The target is an acyl carrier protein from Micromonosporaceae.

Target sequence: MSTDLQTMVRDRIAQVLTDVTPAELDMSADLADQYGLTSLNKVLLVMSVCDESGVDVAHFTEQDVAAVRSGDDLVTALTAHQGAVA

Starting minibinder: NLNLVLTKKERKVLEEIIEVIIEEFGDELDPEELPEIIAFAQKAFIFLKARANGGEEEEEEDEEEEEEELEEMKEKVIRLARIAVRLLKASN

All structures and binding outcomes here are computed by a prediction model, and none has been measured experimentally.

## Round 1: Positions 40 and 43

What happens when the binder takes Phe40→Tyr and Lys43→Thr together? It ranks far lower than the starting design, which remains the working design. In the binder's second helix, Phe40 rests on the target's Leu40, Val43 and Leu44, and Lys43 also lies against that Leu44. With both replaced, the model finds no reliable placement for the binder, so neither new contacts nor separate effects can be read.

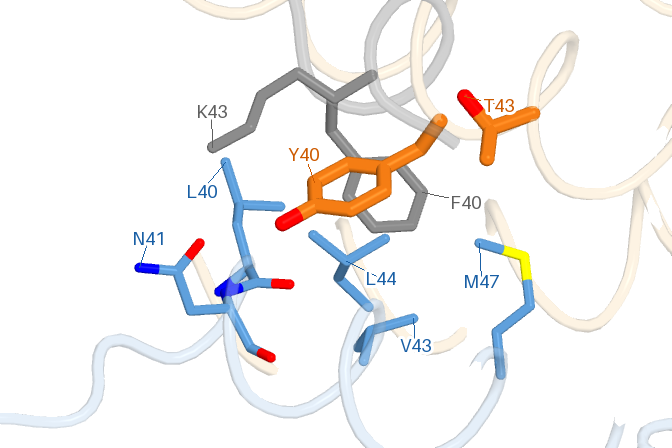
Phe40→Tyr and Lys43→Thr near the target's Leu40, Val43 and Leu44, with old side chains gray, new ones orange and target residues blue. In every panel, a dashed line is a polar contact in that particular model; the discussion ignores those that don't recur across predictions.

## Round 2: Position 51

How does the binder fare with Arg51→Ala? Predicted affinity falls, and the arginine stays. From the second helix it forms salt bridges with the target's Asp51 and Glu52, which alanine cannot do. Losing them appears to outweigh both the relief of moving a positive charge away from the target's Arg12 and some extra packing by the binder's Phe47.

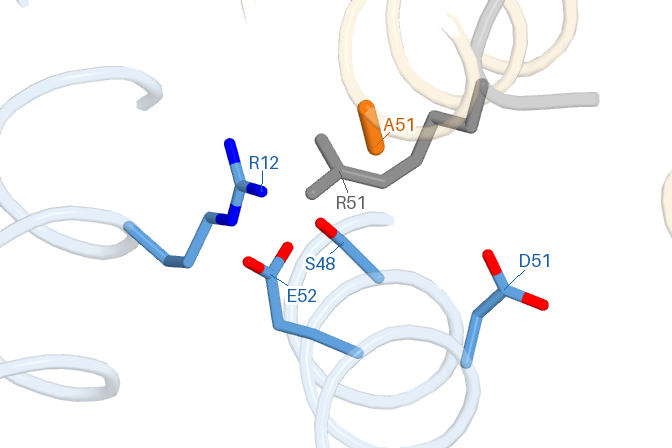
Arg51→Ala beside the target's Arg12, Asp51 and Glu52.

## Round 3: Position 17

Does Ile17→Val in the binder's first helix matter? The ranking holds level, and the replacement is not kept. Neither side chain makes lasting contact with the target. The binder's Phe47 picks up the target's Leu44, to no evident benefit.

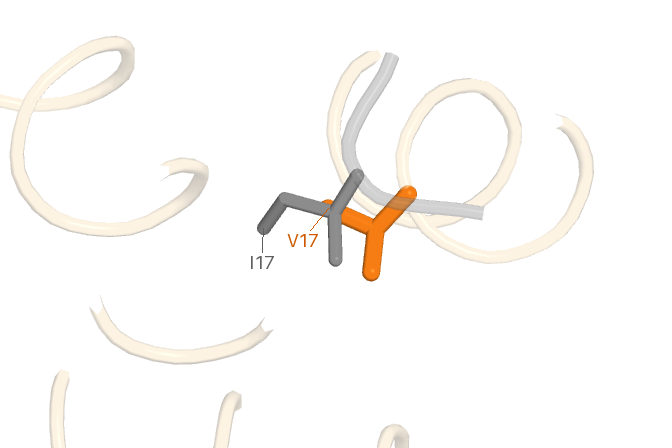
Ile17→Val, with no target residue near enough to draw.

## Round 4: Positions 80 and 87

What do Leu80→Ile and Leu87→Gln do in the binder's third helix? Predicted affinity is essentially unchanged, so both leucines remain. Leu80 touches the target's Val43, Met47 and Val57, whereas isoleucine keeps only Val43. Leu87 lies on the target's Val65 and Ala66, while glutamine lies on Val43 and Val65 and hydrogen-bonds to the backbone of Glu62. Losses and gains may cancel.

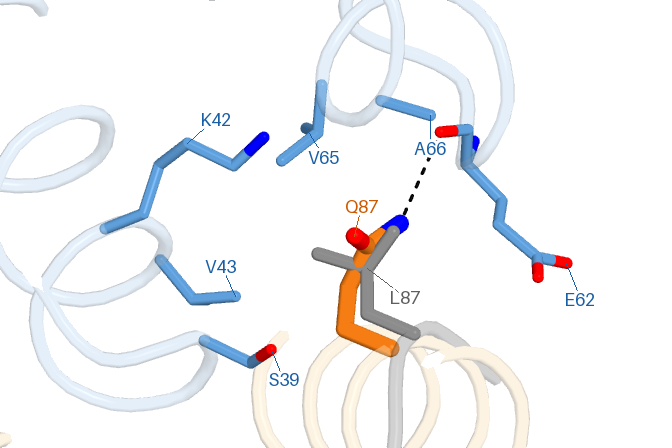
Leu87→Gln among the target's Val43, Glu62, Val65 and Ala66.

## Round 5: Positions 79 and 83

What follows from Arg79→Gln with Ile83→Val? The binder is predicted to bind more weakly, and the pair is dropped. Arg79 leans on the target's Ala58 and hydrogen-bonds to its backbone, but glutamine finds no stable partner. The binder's Ile83 covers the target's Val43 and Val65, while the shorter valine only grazes Val43. Either loss could account for the result.

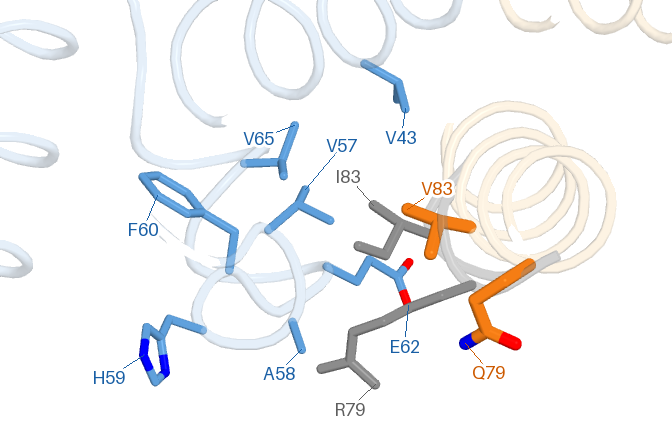
Ile83→Val and Arg79→Gln near the target's Val43, Ala58 and Val65.

## Round 6: Position 80

And Leu80→Val on its own? This design ranks higher and becomes the working design. Valine stays against the target's Met47 and Val57 but gives up Val43, and the binder's Leu48 now reaches the target's Asp51. A smaller hydrophobic side chain may let the helices settle more comfortably on the target, though the contacts alone do not establish this.

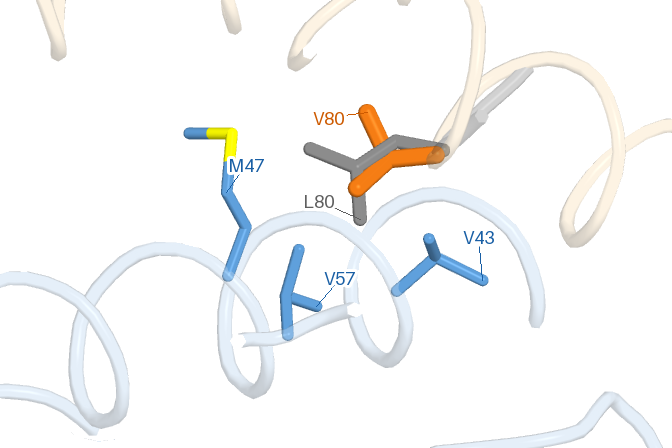
Leu80→Val facing the target's Val43, Met47 and Val57.

## Round 7: Positions 79 and 91

What comes of combining Arg79→His and Ser91→Glu? Predicted affinity rises, and both are carried forward. In the working design, Arg79 merely rests on the target's Ala58. Histidine lies against Val57 and Ala58 and hydrogen-bonds to the backbone of Val57 and Phe60.

At the end of the same binder helix, Glu91 hydrogen-bonds to the target's Ser39, where serine had no regular partner. The binder's Lys76 also meets the target's Val57, and Val80 meets Val43. The new hydrogen bonds plausibly help, but the credit cannot be divided between the replacements.

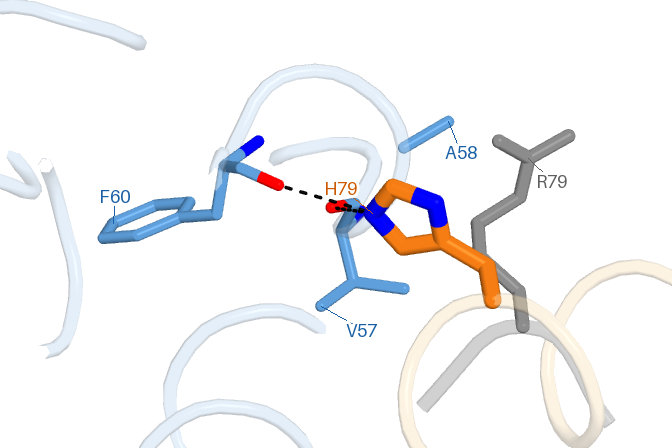
Arg79→His beside the target's Val57, Ala58 and Phe60.

## Round 8: Positions 40 and 47

How do Phe40→Tyr and Phe47→Arg work out in the binder? The result ranks lower and is set aside. Tyr40 keeps the phenylalanine's packing and adds a hydrogen bond to the backbone of the target's Leu44. Phe47 lies across the target's Met47, Ser48 and Asp51, while arginine lies on Leu44 and Met47 and hydrogen-bonds to Ser48. Polar groups may be costly on this largely hydrophobic surface, although the pair does not show which replacement is responsible.

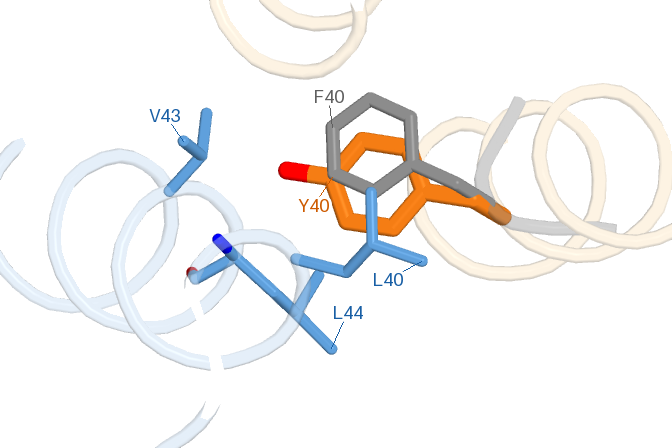
Phe40→Tyr against the target's Leu40, Val43 and Leu44.

## Round 9: Position 87

What is the effect of Leu87→Asp? Predicted binding weakens, so the binder keeps its leucine. That side chain packs against the target's Val65 and Ala66, whereas aspartate only brushes Ser39, Lys42, Val43 and Val65. The longer, neutral glutamine still packed here in round 4, which suggests that aspartate's short reach or its charge is the trouble.

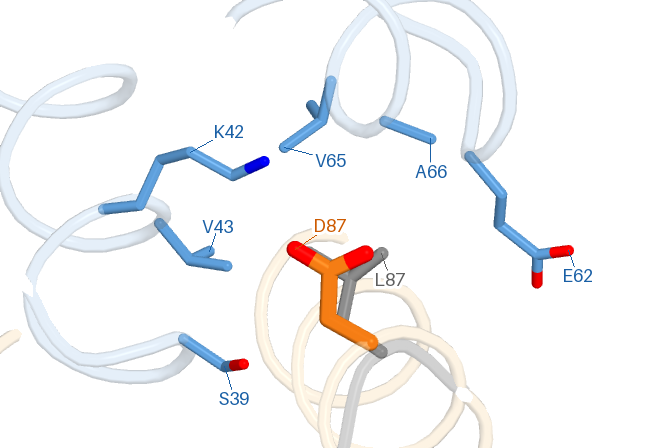
Leu87→Asp near the target's Ser39, Lys42, Val43, Val65 and Ala66.

## Round 10: Position 75

What does reversing a charge with Glu75→Arg do? The binder is predicted to bind more tightly, and Arg75 joins the working design. Glutamate at this third-helix position has no lasting target contact, but arginine forms a salt bridge with Asp56 in a target loop. Offering that acid an opposite charge is the likely source of the gain.

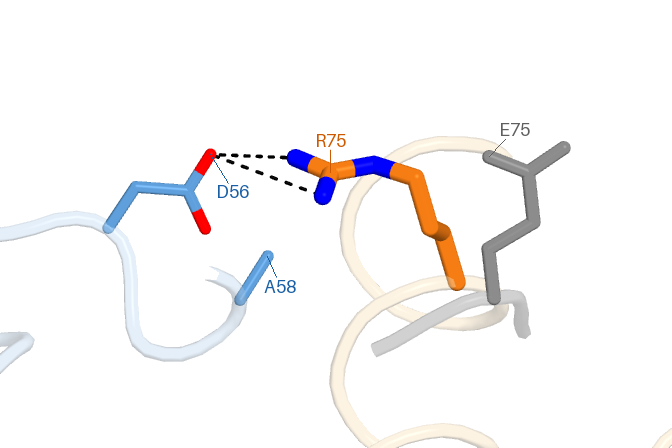
Glu75→Arg near the target's Asp56 and Ala58.

## Round 11: Positions 84 and 91

Where do Ala84→Tyr and Glu91→Asn leave the binder? It ranks lower, and neither is retained. Ala84 only skims the target's Leu40 and Val43, while tyrosine presses on both and on Ser39. Asn91 loses the hydrogen bond that glutamate makes to that serine. The lost bond, crowding by the large ring, or both could be responsible.

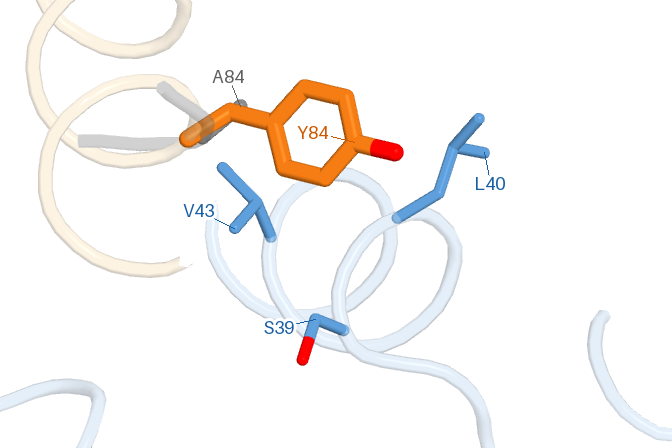
Ala84→Tyr beside the target's Ser39, Leu40 and Val43.

## Round 12: Position 68

Does Glu68→Arg change the prediction? It makes no appreciable difference, and Glu68 stays. This position is in the binder's third helix, like Arg75, but neither side chain here engages the target. Added positive charge seems to need a partner within reach.

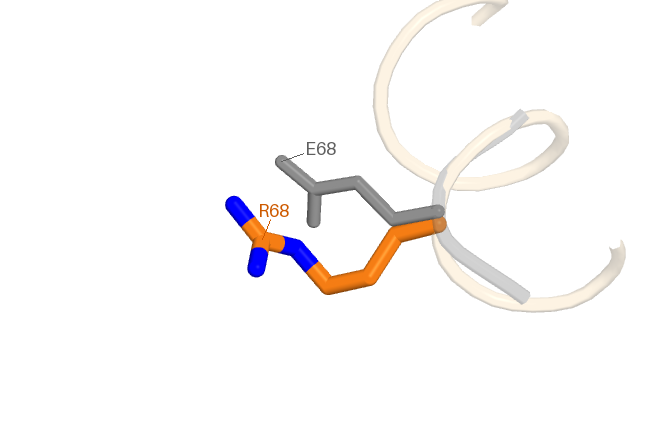
Glu68→Arg, with no target residue close enough to show.

## Round 13: Position 40

What does Phe40→Tyr do alone? Predicted affinity falls, and the binder keeps Phe40. Both rings sit on the target's Leu40, Val43 and Leu44, and tyrosine again hydrogen-bonds to the Leu44 backbone, so the contacts show no obvious loss. Perhaps burying the hydroxyl costs more than the bond returns. This replacement may therefore have contributed to the drops in rounds 1 and 8.

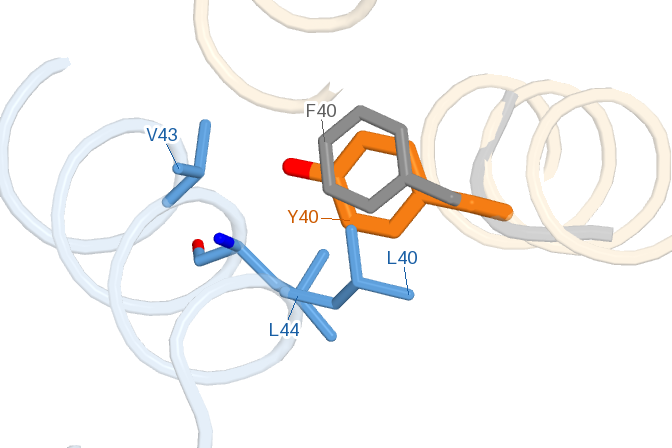
Phe40→Tyr with the target's Leu40, Val43 and Leu44.

## Round 14: Position 86

How does the binder respond to Arg86→Gly? It ranks about where it did, and the working design is unchanged. Arg86, in the third helix, rests against the target's Glu62, which glycine hardly reaches. Meanwhile, the binder's Leu87 gains contact with the target's Ser39, and Leu88 with Leu40. Either the arginine contributes little or these contacts make up for it.

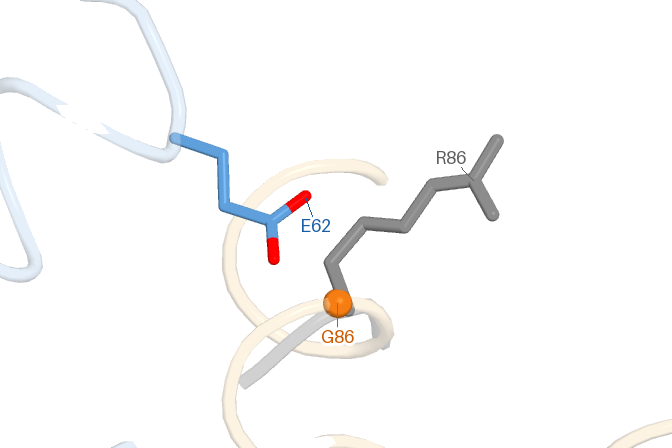
Arg86→Gly next to the target's Glu62.

## Round 15: Positions 47 and 86

What if Phe47→Ile accompanies Arg86→Gly? Predicted affinity rises, and both enter the working design. Isoleucine trades the ring's contacts with the target's Ser48 and Asp51 for Leu44, while holding on to Met47. Gly86 again has little contact with the target's Glu62. Elsewhere, the binder's Lys76 forms a salt bridge with the target's Asp51, and Leu87 shifts from the target's Val65 to Ser39.

Since Gly86 alone was neutral, Ile47 probably drives the gain, though it is not tested without the glycine. A compact hydrophobic side chain seems well matched to the target's leucine and methionine.

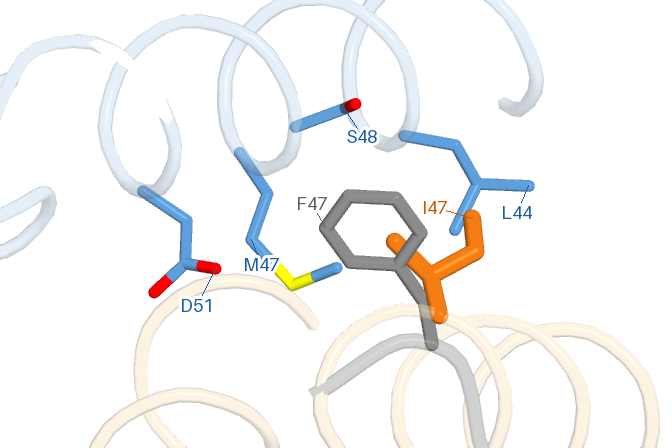
Phe47→Ile among the target's Leu44, Met47, Ser48 and Asp51.

## Round 16: Positions 40 and 80

What results from Phe40→Tyr with Val80→Leu? The binder is predicted to bind far more weakly, and both are discarded. Tyr40 keeps the target's Val43 and Leu44 but loses Leu40. Leu80 keeps the target's Val43 and Met47 but loses Val57, and the binder's Ala44 comes off that methionine. Each was the less favored residue in an earlier single comparison, and together the larger side chains may keep the helices from seating closely.

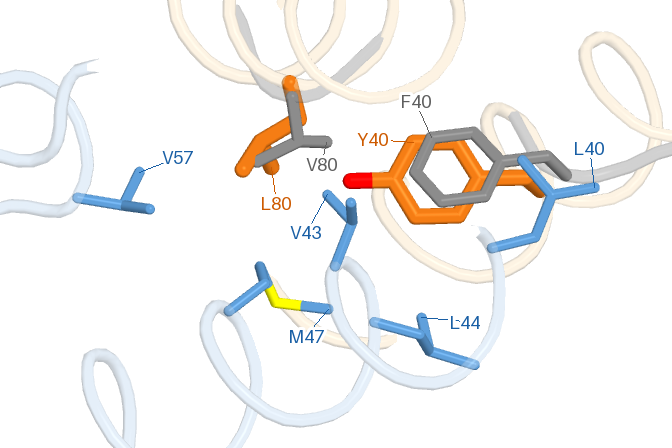
Phe40→Tyr and Val80→Leu facing the target's Leu40, Val43, Leu44, Met47 and Val57.

## Round 17: Positions 48 and 75

How does the pairing of Leu48→Val and Arg75→His compare? It ranks lower and is not adopted. The binder's Leu48 spans the target's Met47 and Asp51, but valine reaches only Met47. Histidine, shorter than arginine and mostly uncharged, loses the salt bridge to the target's Asp56. The binder's Arg51 also loses its bridge to the target's Asp51. Weaker charge pairing fits round 10, though the lost packing may matter too.

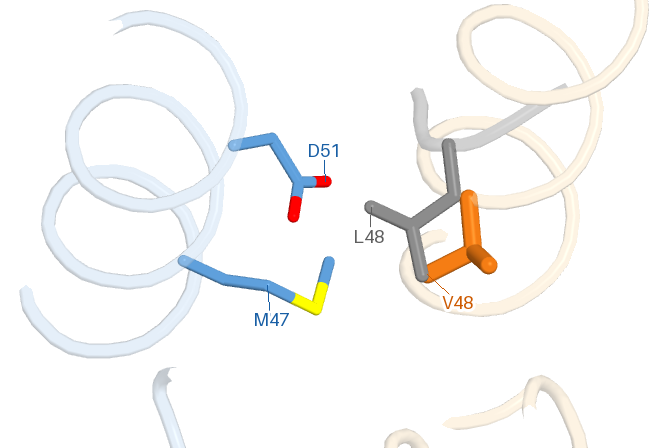
Leu48→Val beside the target's Met47 and Asp51.

## Round 18: Positions 15 and 20

Do Glu15→Ala and Val20→Arg shift the outcome? Predicted affinity holds steady, and neither is kept. Both positions are in the binder's first helix and make no sustained contact with the target before or after, much like position 17.

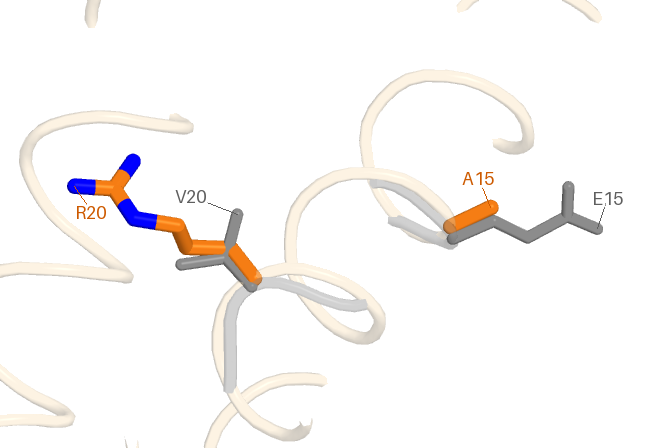
Glu15→Ala and Val20→Arg, with no target residue near enough to draw.

## Round 19: Position 68

What does Glu68→Arg do in the present working design? The ranking again stays level, so the glutamate remains. As in round 12, neither side chain at this binder position finds a partner on the target.

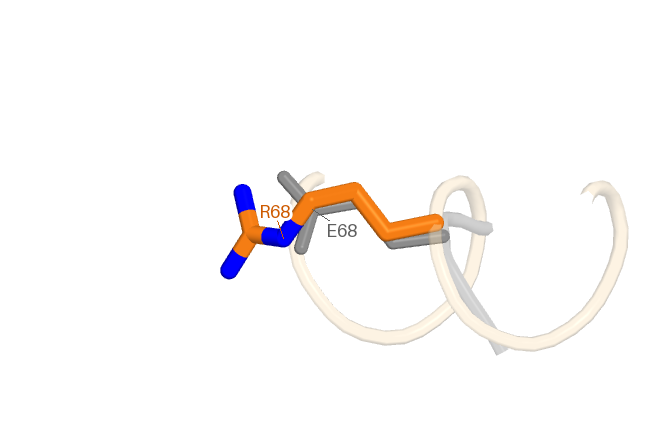
Glu68→Arg, with no target residue within drawing distance.

## The resulting design

The best design overall is the one from round 15, carrying Phe47→Ile, Glu75→Arg, Arg79→His, Leu80→Val, Arg86→Gly and Ser91→Glu. It ranks far higher than the starting design, and the model is confident in its interface.

Final sequence: NLNLVLTKKERKVLEEIIEVIIEEFGDELDPEELPEIIAFAQKAFIILKARANGGEEEEEEDEEEEEEELEEMKRKVIHVARIAVGLLKAEN

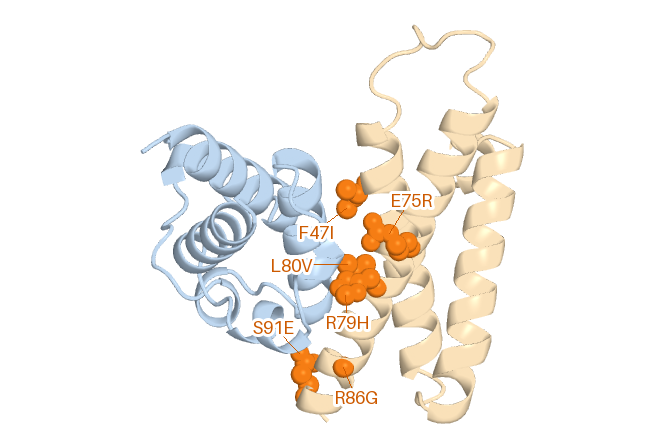
The whole final complex, with the target pale blue, the binder pale orange and side chains that differ from the start as orange spheres.

## What this target wants

The predictions favor close hydrophobic packing from the binder's second and third helices onto the target's Leu40, Val43, Leu44, Met47, Val57 and Val65. On the binder, that means phenylalanine at 40 and compact side chains at 47 and 80, here isoleucine and valine. The binder's Leu48, Ile83, Leu87 and Leu88 extend the packing, although the evidence for 48 and 83 comes from paired replacements and 88 is never varied.

Around this patch, the predictions favor long, positively charged side chains that reach the target's acids: Arg51 and Lys76 for Asp51, and Arg75 for Asp56. They also favor the binder's His79 and Glu91, introduced as a pair, which hydrogen-bond to the target's backbone at Val57 and Phe60 and to its Ser39, respectively.

On the same computed evidence, avoid tyrosine at binder position 40, aspartate at 87, alanine at 51 and a return to leucine at 80. An added hydrogen bond is not enough to make a replacement favorable, and the changes tried away from the interface, in the first helix and at 68, leave predicted affinity about the same.